User: What is the starting design, and how does it sit on its target?

Model: It is a 66-residue minibinder against an oxidoreductase from Bacteroidota, possibly a single domain of that enzyme. All structures and outcomes here come from computing and evaluating model interfaces, not from measurement.

Target: MKFTATVLHKRILNPETIVLQLTKGGFQFKAGQYLVLSFPDDKTSREYSIYSGENEDFLEVLIKIVPKGAFTNRIATVNVGDSLVIDGPHGFFILNPEEVLYKKHVFVASGTGISPFSSYIKTYPTLDYQLLHGIRMVDEAIEPQRYAPDKLVFCVSRGVTDHFSGRVTNYLTQTSIDLQAIYYLCGNSAMINDVSDILEQKGVPVKNIRTEAFF

Starting binder: MSREELREAARRELRRLKEKLEKYLDEDGNDGEVKPFTKLIRRQMRQIAQYFPEEEYKELLKEVFQ

This is the structural model for those sequences.
């Protein structure tokens, strides 16, 4: 489905990170899918995991502003009422409905890779989950109030912190691994490869390690 | 998701992965065999493969990668 959406709201979380809220219309998706976002007058486009829940009356996308990135720097200047083109939904980094009911889920995110997990948790408020979020510094936390406090672990790789000091890989190496849980990984390639290797080495079945890379 | 919808979603994702791999291999200094990027692509493809019997997945690969 391809349509023109209107910007409803822009949340500036920090200088590098925004959430755009967009009109949804009749657009339907499964949590974990992505959309392709473009300007009406421009051929360039970018893929964004849908940050909002399936049943919300709007779409949200979580966007990292990249230095010297023409597309994301233009996104940083959009205003309420501006038009963007949406093409989607795409992908199938989606939850299995049976597993939602009966399985513990472990979500491992780096940076904006938390986006599909926000959509999962908003869509399935009774989901049995733990969320590990790898960030460089504490001020890079992304709307932590969206998650149950006892289910969210920040892994802070730089600076001094009261949270876990290290990467998600360090956390997973130092803690016991639930071999019956389903692992969902989203973010940069190094994190996905390293976390996948750790989980496999500790005995998690490959079929229970699911990934969505941000290239 | 119907069976046909699942196949079409898989074709789209395999084409997306193929394009990202081709772009990566066309960049100066990349060889593709031992890089973390090709490892990542293989993981993503293996994840797609889990949704299909082996022979059906081979057909999808043939359609996309020829």
């Amino acid at each position: 489905m391809k349509f023109t959406a209107t910007v409803l709201h822009k949340r500036i979380l920090n200088p590098e990170t925004i959430v755009l809220q967009l009109t949804k219309g009749g657009f339907q998706f499964k949590a974990g899918q992505y959309l392709v976002l473009s300007f009406p007058d421009d051929k360039t486009s970018r893929e964004y995991s849908i940050y909002s829940g399936e049943n919300e009356d709007f779409l949200e996308v979580l966007i990292k502003i990249v230095p010297k990135g023409a597309f994301t720097n233009r996104i940083a200047t959009v205003n309420v009422g501006d038009s963007l083109v949406i093409d989607g939904p795409h992908g199938f980094f989606i939850l299995n409905p049976e597993e939602v009911l009966y399985k513990k889920h472990v979500f491992v995110a780096s940076g904006t890779g938390i986006s599909p997990f926000s959509s999962y948790i908003k869509t399935y408020p009774t989901l049995d989950y733990q969320l590990l979020h790898g960030i460089r510094m504490v001020d890079e936390a992304i709307e932590p109030q969206r998650y149950a406090p006892d289910k969210l672990v920040f892994c802070v790789s730089r600076g001094v912190t009261d949270h876990f000091s290290g990467r998600v890989t360090n956390y997973l190496t130092q803690t016991s691994i639930d071999l019956q849980a389903i692992y969902y990984l989203c973010g940069n390639s190094a994190m996905i490869n390293d976390v996948s290797d750790i989980l496999e080495q500790k005995g998690v079945p490959v079929k229970n390690i699911r990934t969505e890379a941000f290239f | 998701m119907s069976r046909e919808e699942l196949r079409e979603a898989a074709r789209r994702e395999l084409r997306r992965l193929k394009e990202k791999l081709e772009k990566y291999l066309d960049e100066d200094g990349n060889d593709g065999e031992v890089k973390p990027f090709t490892k990542l692509i293989r993981r993503q493809m293996r994840q797609i493969a889990q949704y299909f019997p082996e022979e059906e997945y081979k057909e999808l690969l043939k359609e996309v990668f020829q």

The binder's first helix lies against target Tyr34, Glu47 and Phe92. Its second runs along the target helix spanning Ser189 to Glu200 and the strand around Thr211. Both reach target Phe215.

User: Binder Pro36 makes a backbone hydrogen bond to target Asn193. What does P36D do?

Model: The prediction is essentially unchanged. Asp36 keeps that bond, which probably doesn't require proline.

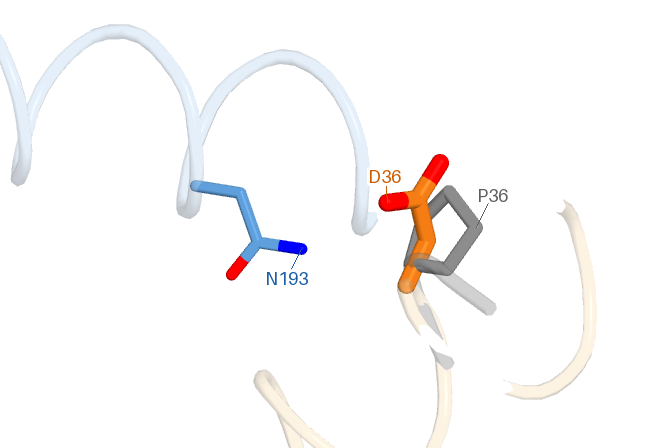
P36D beside target Asn193, with the old side chain gray, the new one orange and target residues blue. Only one of the repeated predictions is pictured each time, with dashes for its possible hydrogen bonds; some don't hold up in repeat predictions, and the text doesn't count them.

User: What about K39L with L40Y? Lys39 forms a salt bridge with target Asp197, and Leu40 nestles against target Ser189, Ile192, Ala213 and Phe215.

Model: This mutant comes out far behind in the prediction. The salt bridge goes, and although Tyr40 bonds to the backbone of Ala213, binder Leu17 and Ile41 lose Phe215. Either the missing charge or the bulky ring could be responsible.

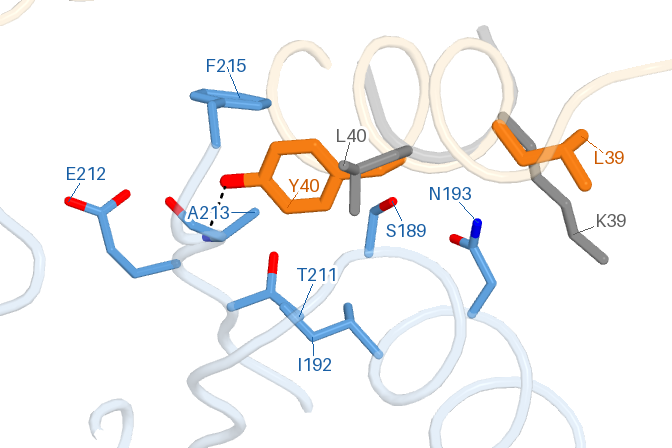
L40Y and K39L near target Ile192, Asn193 and Ala213.

User: And A9E, L17F, L40K and Q50D? Ala9 touches target Phe92, Leu17 and Leu40 touch Phe215, and Gln50 touches target Lys207.

Model: They are predicted to destabilize the complex greatly. Lys40 bonds to Ser189 but loses Ile192, and binder Gln44 lets go of Thr211. Placing a charge against a largely nonpolar patch may be costly, though no mutation is isolated.

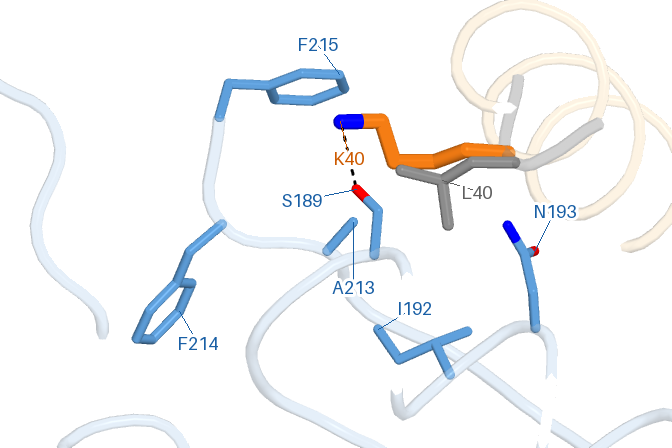
L40K among target Ser189, Ile192 and Phe215.

User: Binder Glu13 hydrogen-bonds to target Tyr34 and Gly91, while Arg16 pairs with target Glu47 and Glu212. How do E13M and R16H fare?

Model: They fall behind in the prediction. Both new side chains only graze the target, and those polar links disappear. Histidine, shorter and mostly neutral, is probably a poor substitute for arginine beside acidic residues.

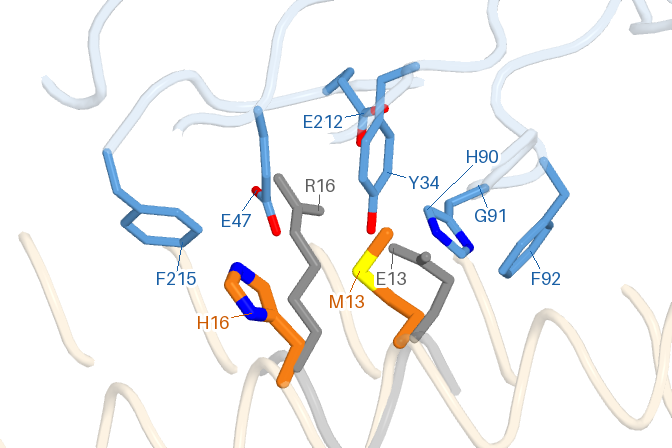
E13M and R16H near target Tyr34, Glu47 and Glu212.

User: Binder Ala9 and Tyr51 both rest on target Phe92. What happens with A9M and Y51F?

Model: The pair is predicted to stabilize the complex, and this mutant becomes the parent sequence. Both residues keep Phe92, and Phe51 also reaches target Ile94. More hydrophobic side chains plausibly suit this patch, though the credit can't be divided.

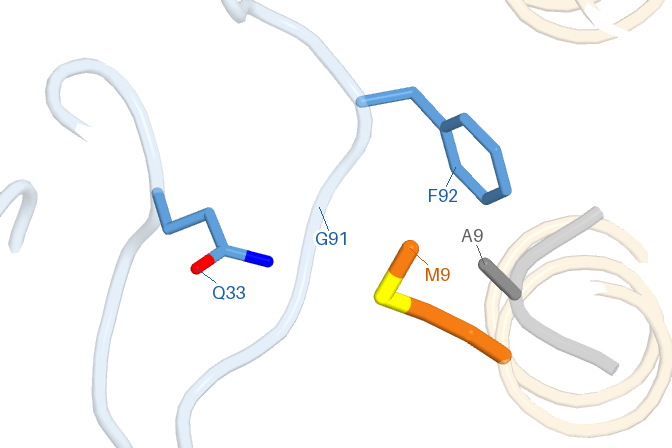
A9M beside target Gly91 and Phe92.

User: What of I41W, I48A, Q50Y and F51I? Ile41 touches target Phe215, Ile48 and Phe51 touch Phe92, and Gln50 now bonds to the backbone of Lys207.

Model: The mutant comes out behind in the prediction. Tyr50 gains target Arg210, but Trp41 finds no lasting contact, Ala48 hardly reaches Phe92, and Ile51 trades Ile94 for Asn96. Thinner hydrophobic packing is a likely cause.

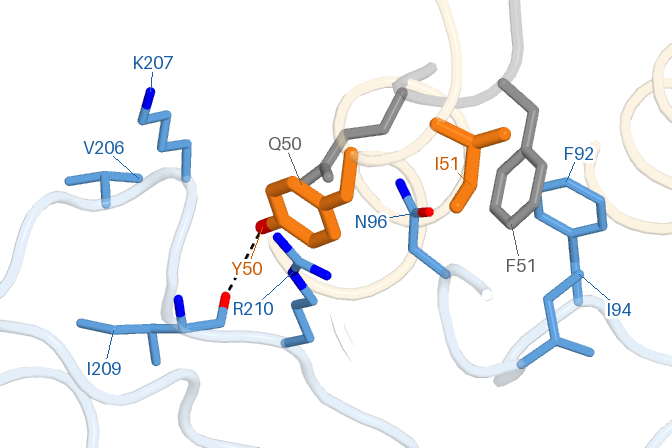
Q50Y and F51I near target Phe92, Ile94 and Arg210.

User: Does E13A alone matter, given Glu13's bonds to target Tyr34 and Gly91?

Model: It comes out level with the parent sequence in the prediction. Ala13 touches only Phe92, so those bonds seem dispensable. That points tentatively to R16H in the earlier pair, though methionine at 13 could also have hurt.

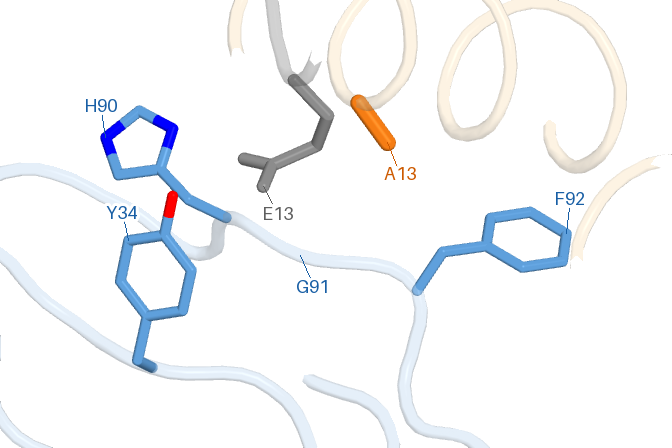
E13A near target Tyr34, Gly91 and Phe92.

User: And E13D, shortening that same glutamate?

Model: Predicted stability stays about the same. Asp13 keeps Tyr34 and Phe92 while losing Gly91, again suggesting a tolerant position.

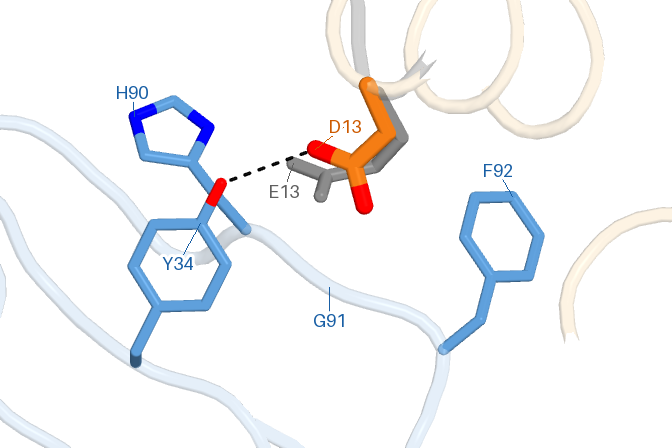
E13D near target Tyr34, Gly91 and Phe92.

User: Consider R16Q, K20L, L40M and F52Y. Arg16 pairs with target Glu47, Lys20 and Leu40 touch Phe215, and Phe52 touches Phe92.

Model: A large destabilization is predicted. Leu20 and Met40 keep their predecessors' partners, but Gln16 loses the salt bridge and Tyr52 only skims Phe92. Those losses are plausible causes, neither tested alone.

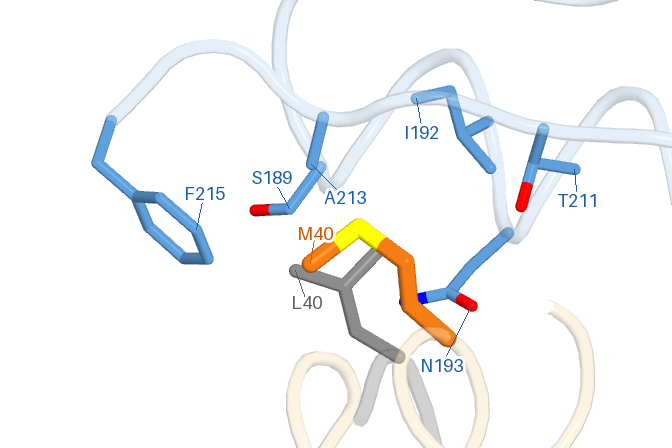
L40M among target Ser189, Ile192, Ala213 and Phe215.

User: How about K20F and K39R, where Lys20 leans on target Phe215 and Lys39 pairs with Asp197?

Model: The prediction hardly moves, so the parent sequence stays. Phe20 keeps Phe215, and Arg39 pairs with target Glu200 as well as Asp197. An extra exposed salt bridge may add little, since water competes for it.

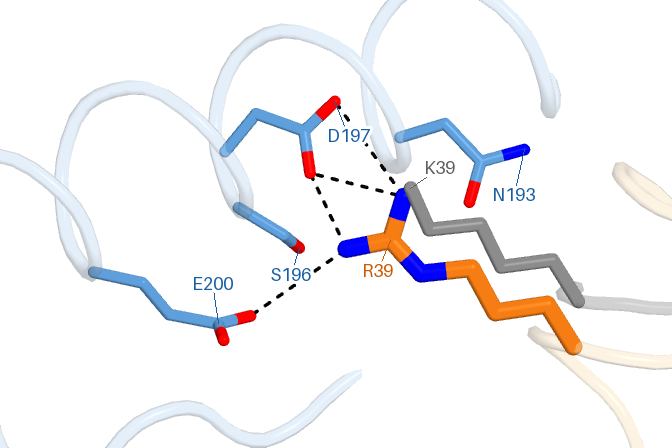
K39R near target Asp197 and Glu200.

User: What does L40T do alone, at leucine's spot against target Ser189, Ile192, Ala213 and Phe215?

Model: It is predicted to destabilize the complex. Thr40 gains a hydrogen bond to Ser189 but loses Phe215. In this setting, the bond apparently doesn't repay the lost packing.

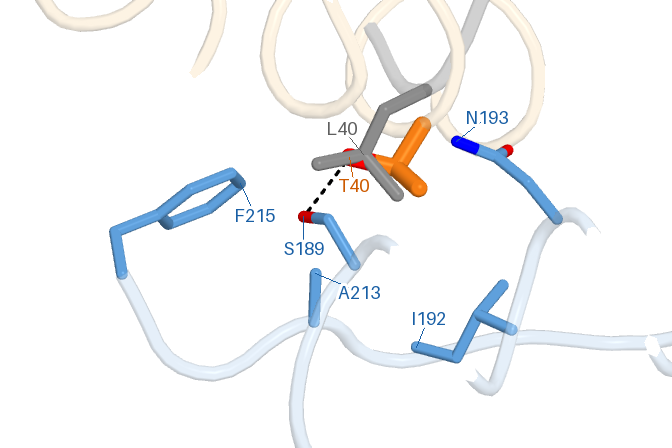
L40T among target Ser189, Ile192 and Phe215.

User: And P36T, at the proline whose backbone bonds to target Asn193?

Model: That mutant comes out behind in the prediction. Thr36 merely brushes Ser189 and Asn193, and the bond that aspartate preserved is gone. Threonine's branched side chain may shift this part of the helix.

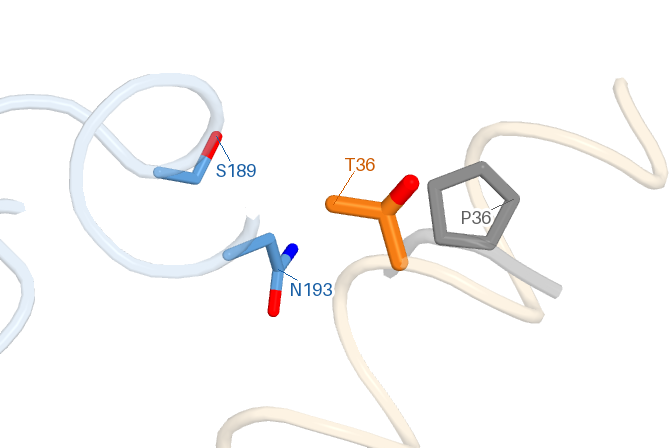
P36T beside target Ser189 and Asn193.

User: Binder Gln50 bonds to the backbone of target Lys207. What about Q50S?

Model: It comes out ahead in the prediction and is carried forward. Ser50 loses that bond and has only glancing contact with Arg210, while binder Gln44 gains a backbone bond to Thr211. A smaller residue might let the helix settle, but the contacts don't clearly explain the gain.

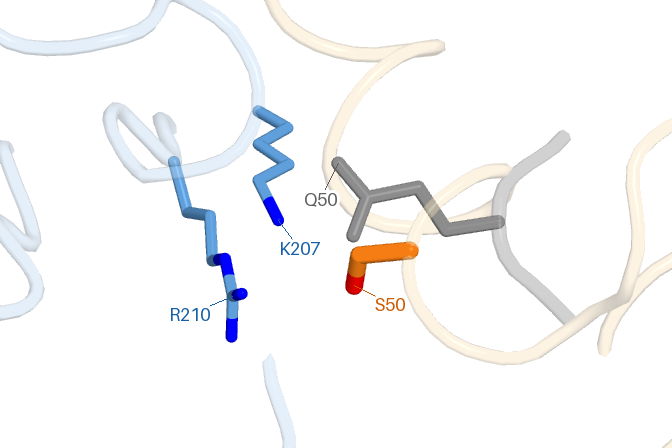
Q50S near target Lys207 and Arg210.

User: Take F37Q, L40S, R43N and R46L. Phe37 touches target Phe215, Leu40 sits on Ile192, Arg43 pairs with Asp197 and Glu200, and Arg46 with Glu200.

Model: Together they are predicted to destabilize the complex. Gln37 and Ser40 make little contact, Asn43 touches only Thr211, and Leu46 keeps just target Val206. Removing both arginines from the acidic helix probably contributes.

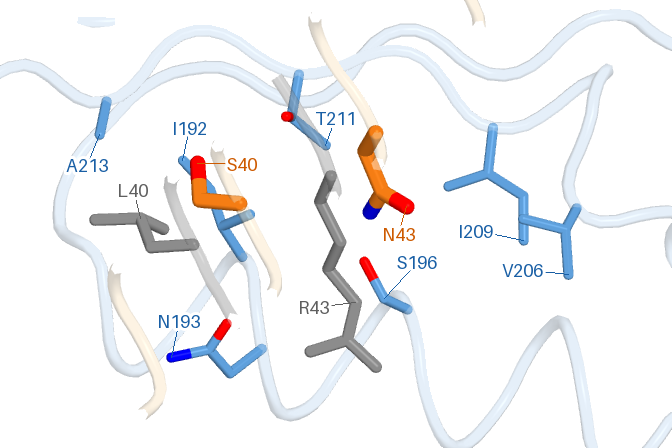
R43N and L40S near target Ile192, Asn193 and Thr211.

User: What about L6V, K20L, L40V and Q44L? Leu6 touches target Phe92, Lys20 Phe215 and Leu40 Ile192, while Gln44 bonds to Thr211 and Ala213.

Model: The prediction puts this mutant far behind. Val6, Leu20 and Val40 keep those partners, but Leu44 leaves the strand for Phe215. Its side chain cannot hydrogen-bond to the target's backbone, which may account for part of the loss.

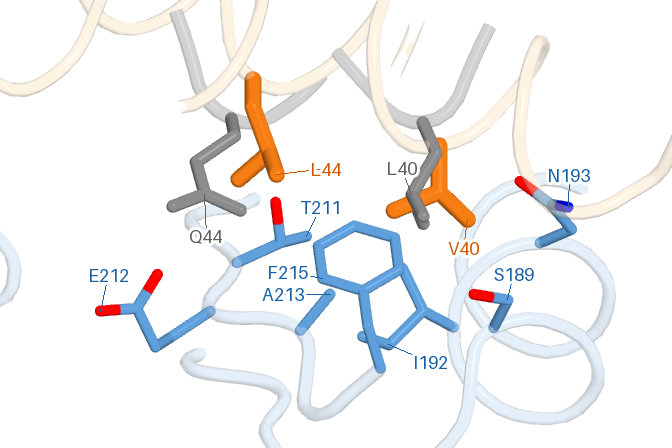
L40V and Q44L near target Thr211, Ala213 and Phe215.

User: And P36Q, F37Q, L40S and Q47T? Pro36 bonds to target Asn193, Phe37 touches Phe215, Leu40 sits on Ile192, and Gln47 now bonds to the backbone of Phe92 and Ile94.

Model: This set is predicted to stabilize the complex and gives the new parent sequence. Gln36 keeps the Asn193 bond and adds Ser189 and Ala190. Gln37 and Ser40 both hydrogen-bond to Ser189, and Thr47 bonds to the backbone of Thr211. A polar network seems to replace leucine's packing. F37Q and L40S also appeared in a losing mutant, so their value probably depends on their neighbors, perhaps including Arg43.

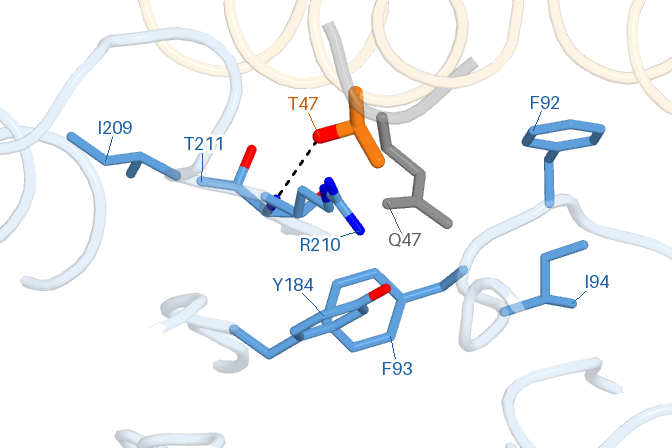
Q47T near target Phe92, Arg210 and Thr211.

User: Binder Met9 now lies on target Phe92 and Ile94. What does M9L do?

Model: No real change is predicted, and methionine stays. Leu9 keeps only Phe92, which may be the contact that matters here.

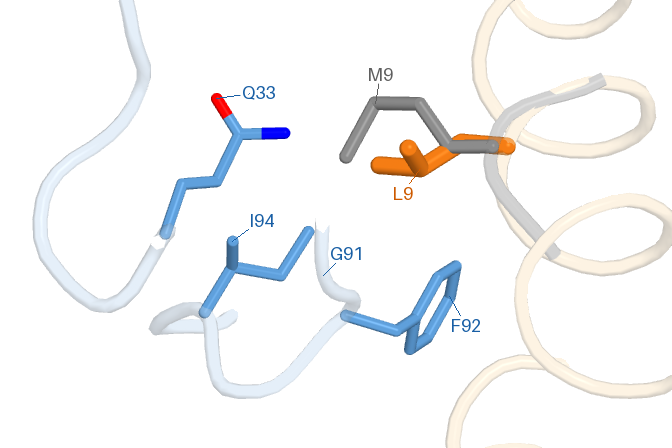
M9L near target Phe92 and Ile94.

User: How do M9I, Q36N, S40V and T47Q fare? Met9 touches target Phe92 and Ile94, Gln36 and Ser40 meet Ser189, and Thr47 bonds to Thr211.

Model: They come out behind in the prediction. Ile9 loses Ile94, and Gln47 keeps threonine's partners. Asn36 slips off Ser189, and Val40 reaches Ile192 and Ala213 but cannot bond to the serine. Disrupting that polar network is a possible cause.

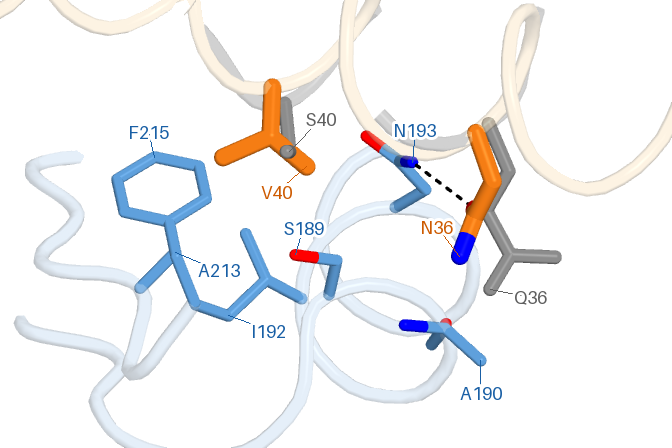
S40V and Q36N near target Ser189, Ala190 and Asn193.

User: Which design is best overall, and what does this target want?

Model: The best carries A9M, P36Q, F37Q, L40S, Q47T, Q50S and Y51F. It comes out far ahead of the start in the prediction, with a confidently modelled interface.

Final binder: MSREELREMARRELRRLKEKLEKYLDEDGNDGEVKQQTKSIRRQMRTIASFFPEEEYKELLKEVFQ

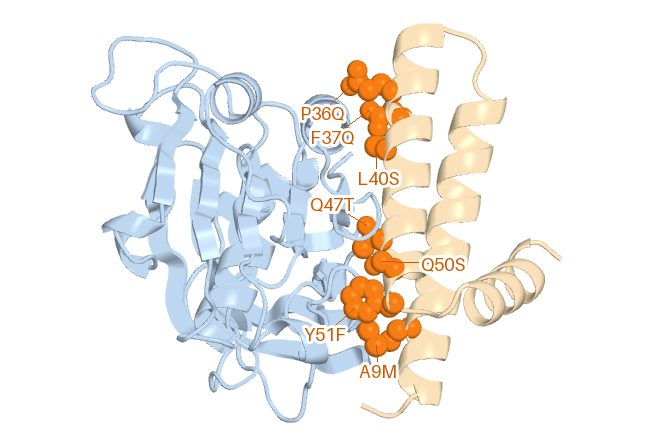
The final complex, with the target pale blue, the binder pale orange and side chains that differ from the start as orange spheres.

The predictions favor hydrophobic side chains around target Phe92, from binder positions 6, 9, 48, 51 and 52, with methionine or leucine at 9. They favor positive charge at 16, facing Glu47, and at 39 and 43, facing the acidic helix. Gln44 and Thr47 supply hydrogen bonds to the target strand. Most of these preferences rest on grouped mutations.

Serine is favored at 50, while 13 is tolerant. Position 40 suits either leucine for packing or serine alongside Gln36 and Gln37 around target Ser189. The predictions discourage threonine alone at 36 or 40 and, less certainly, tyrosine or lysine at 40, leucine at 44, and removing those positive charges.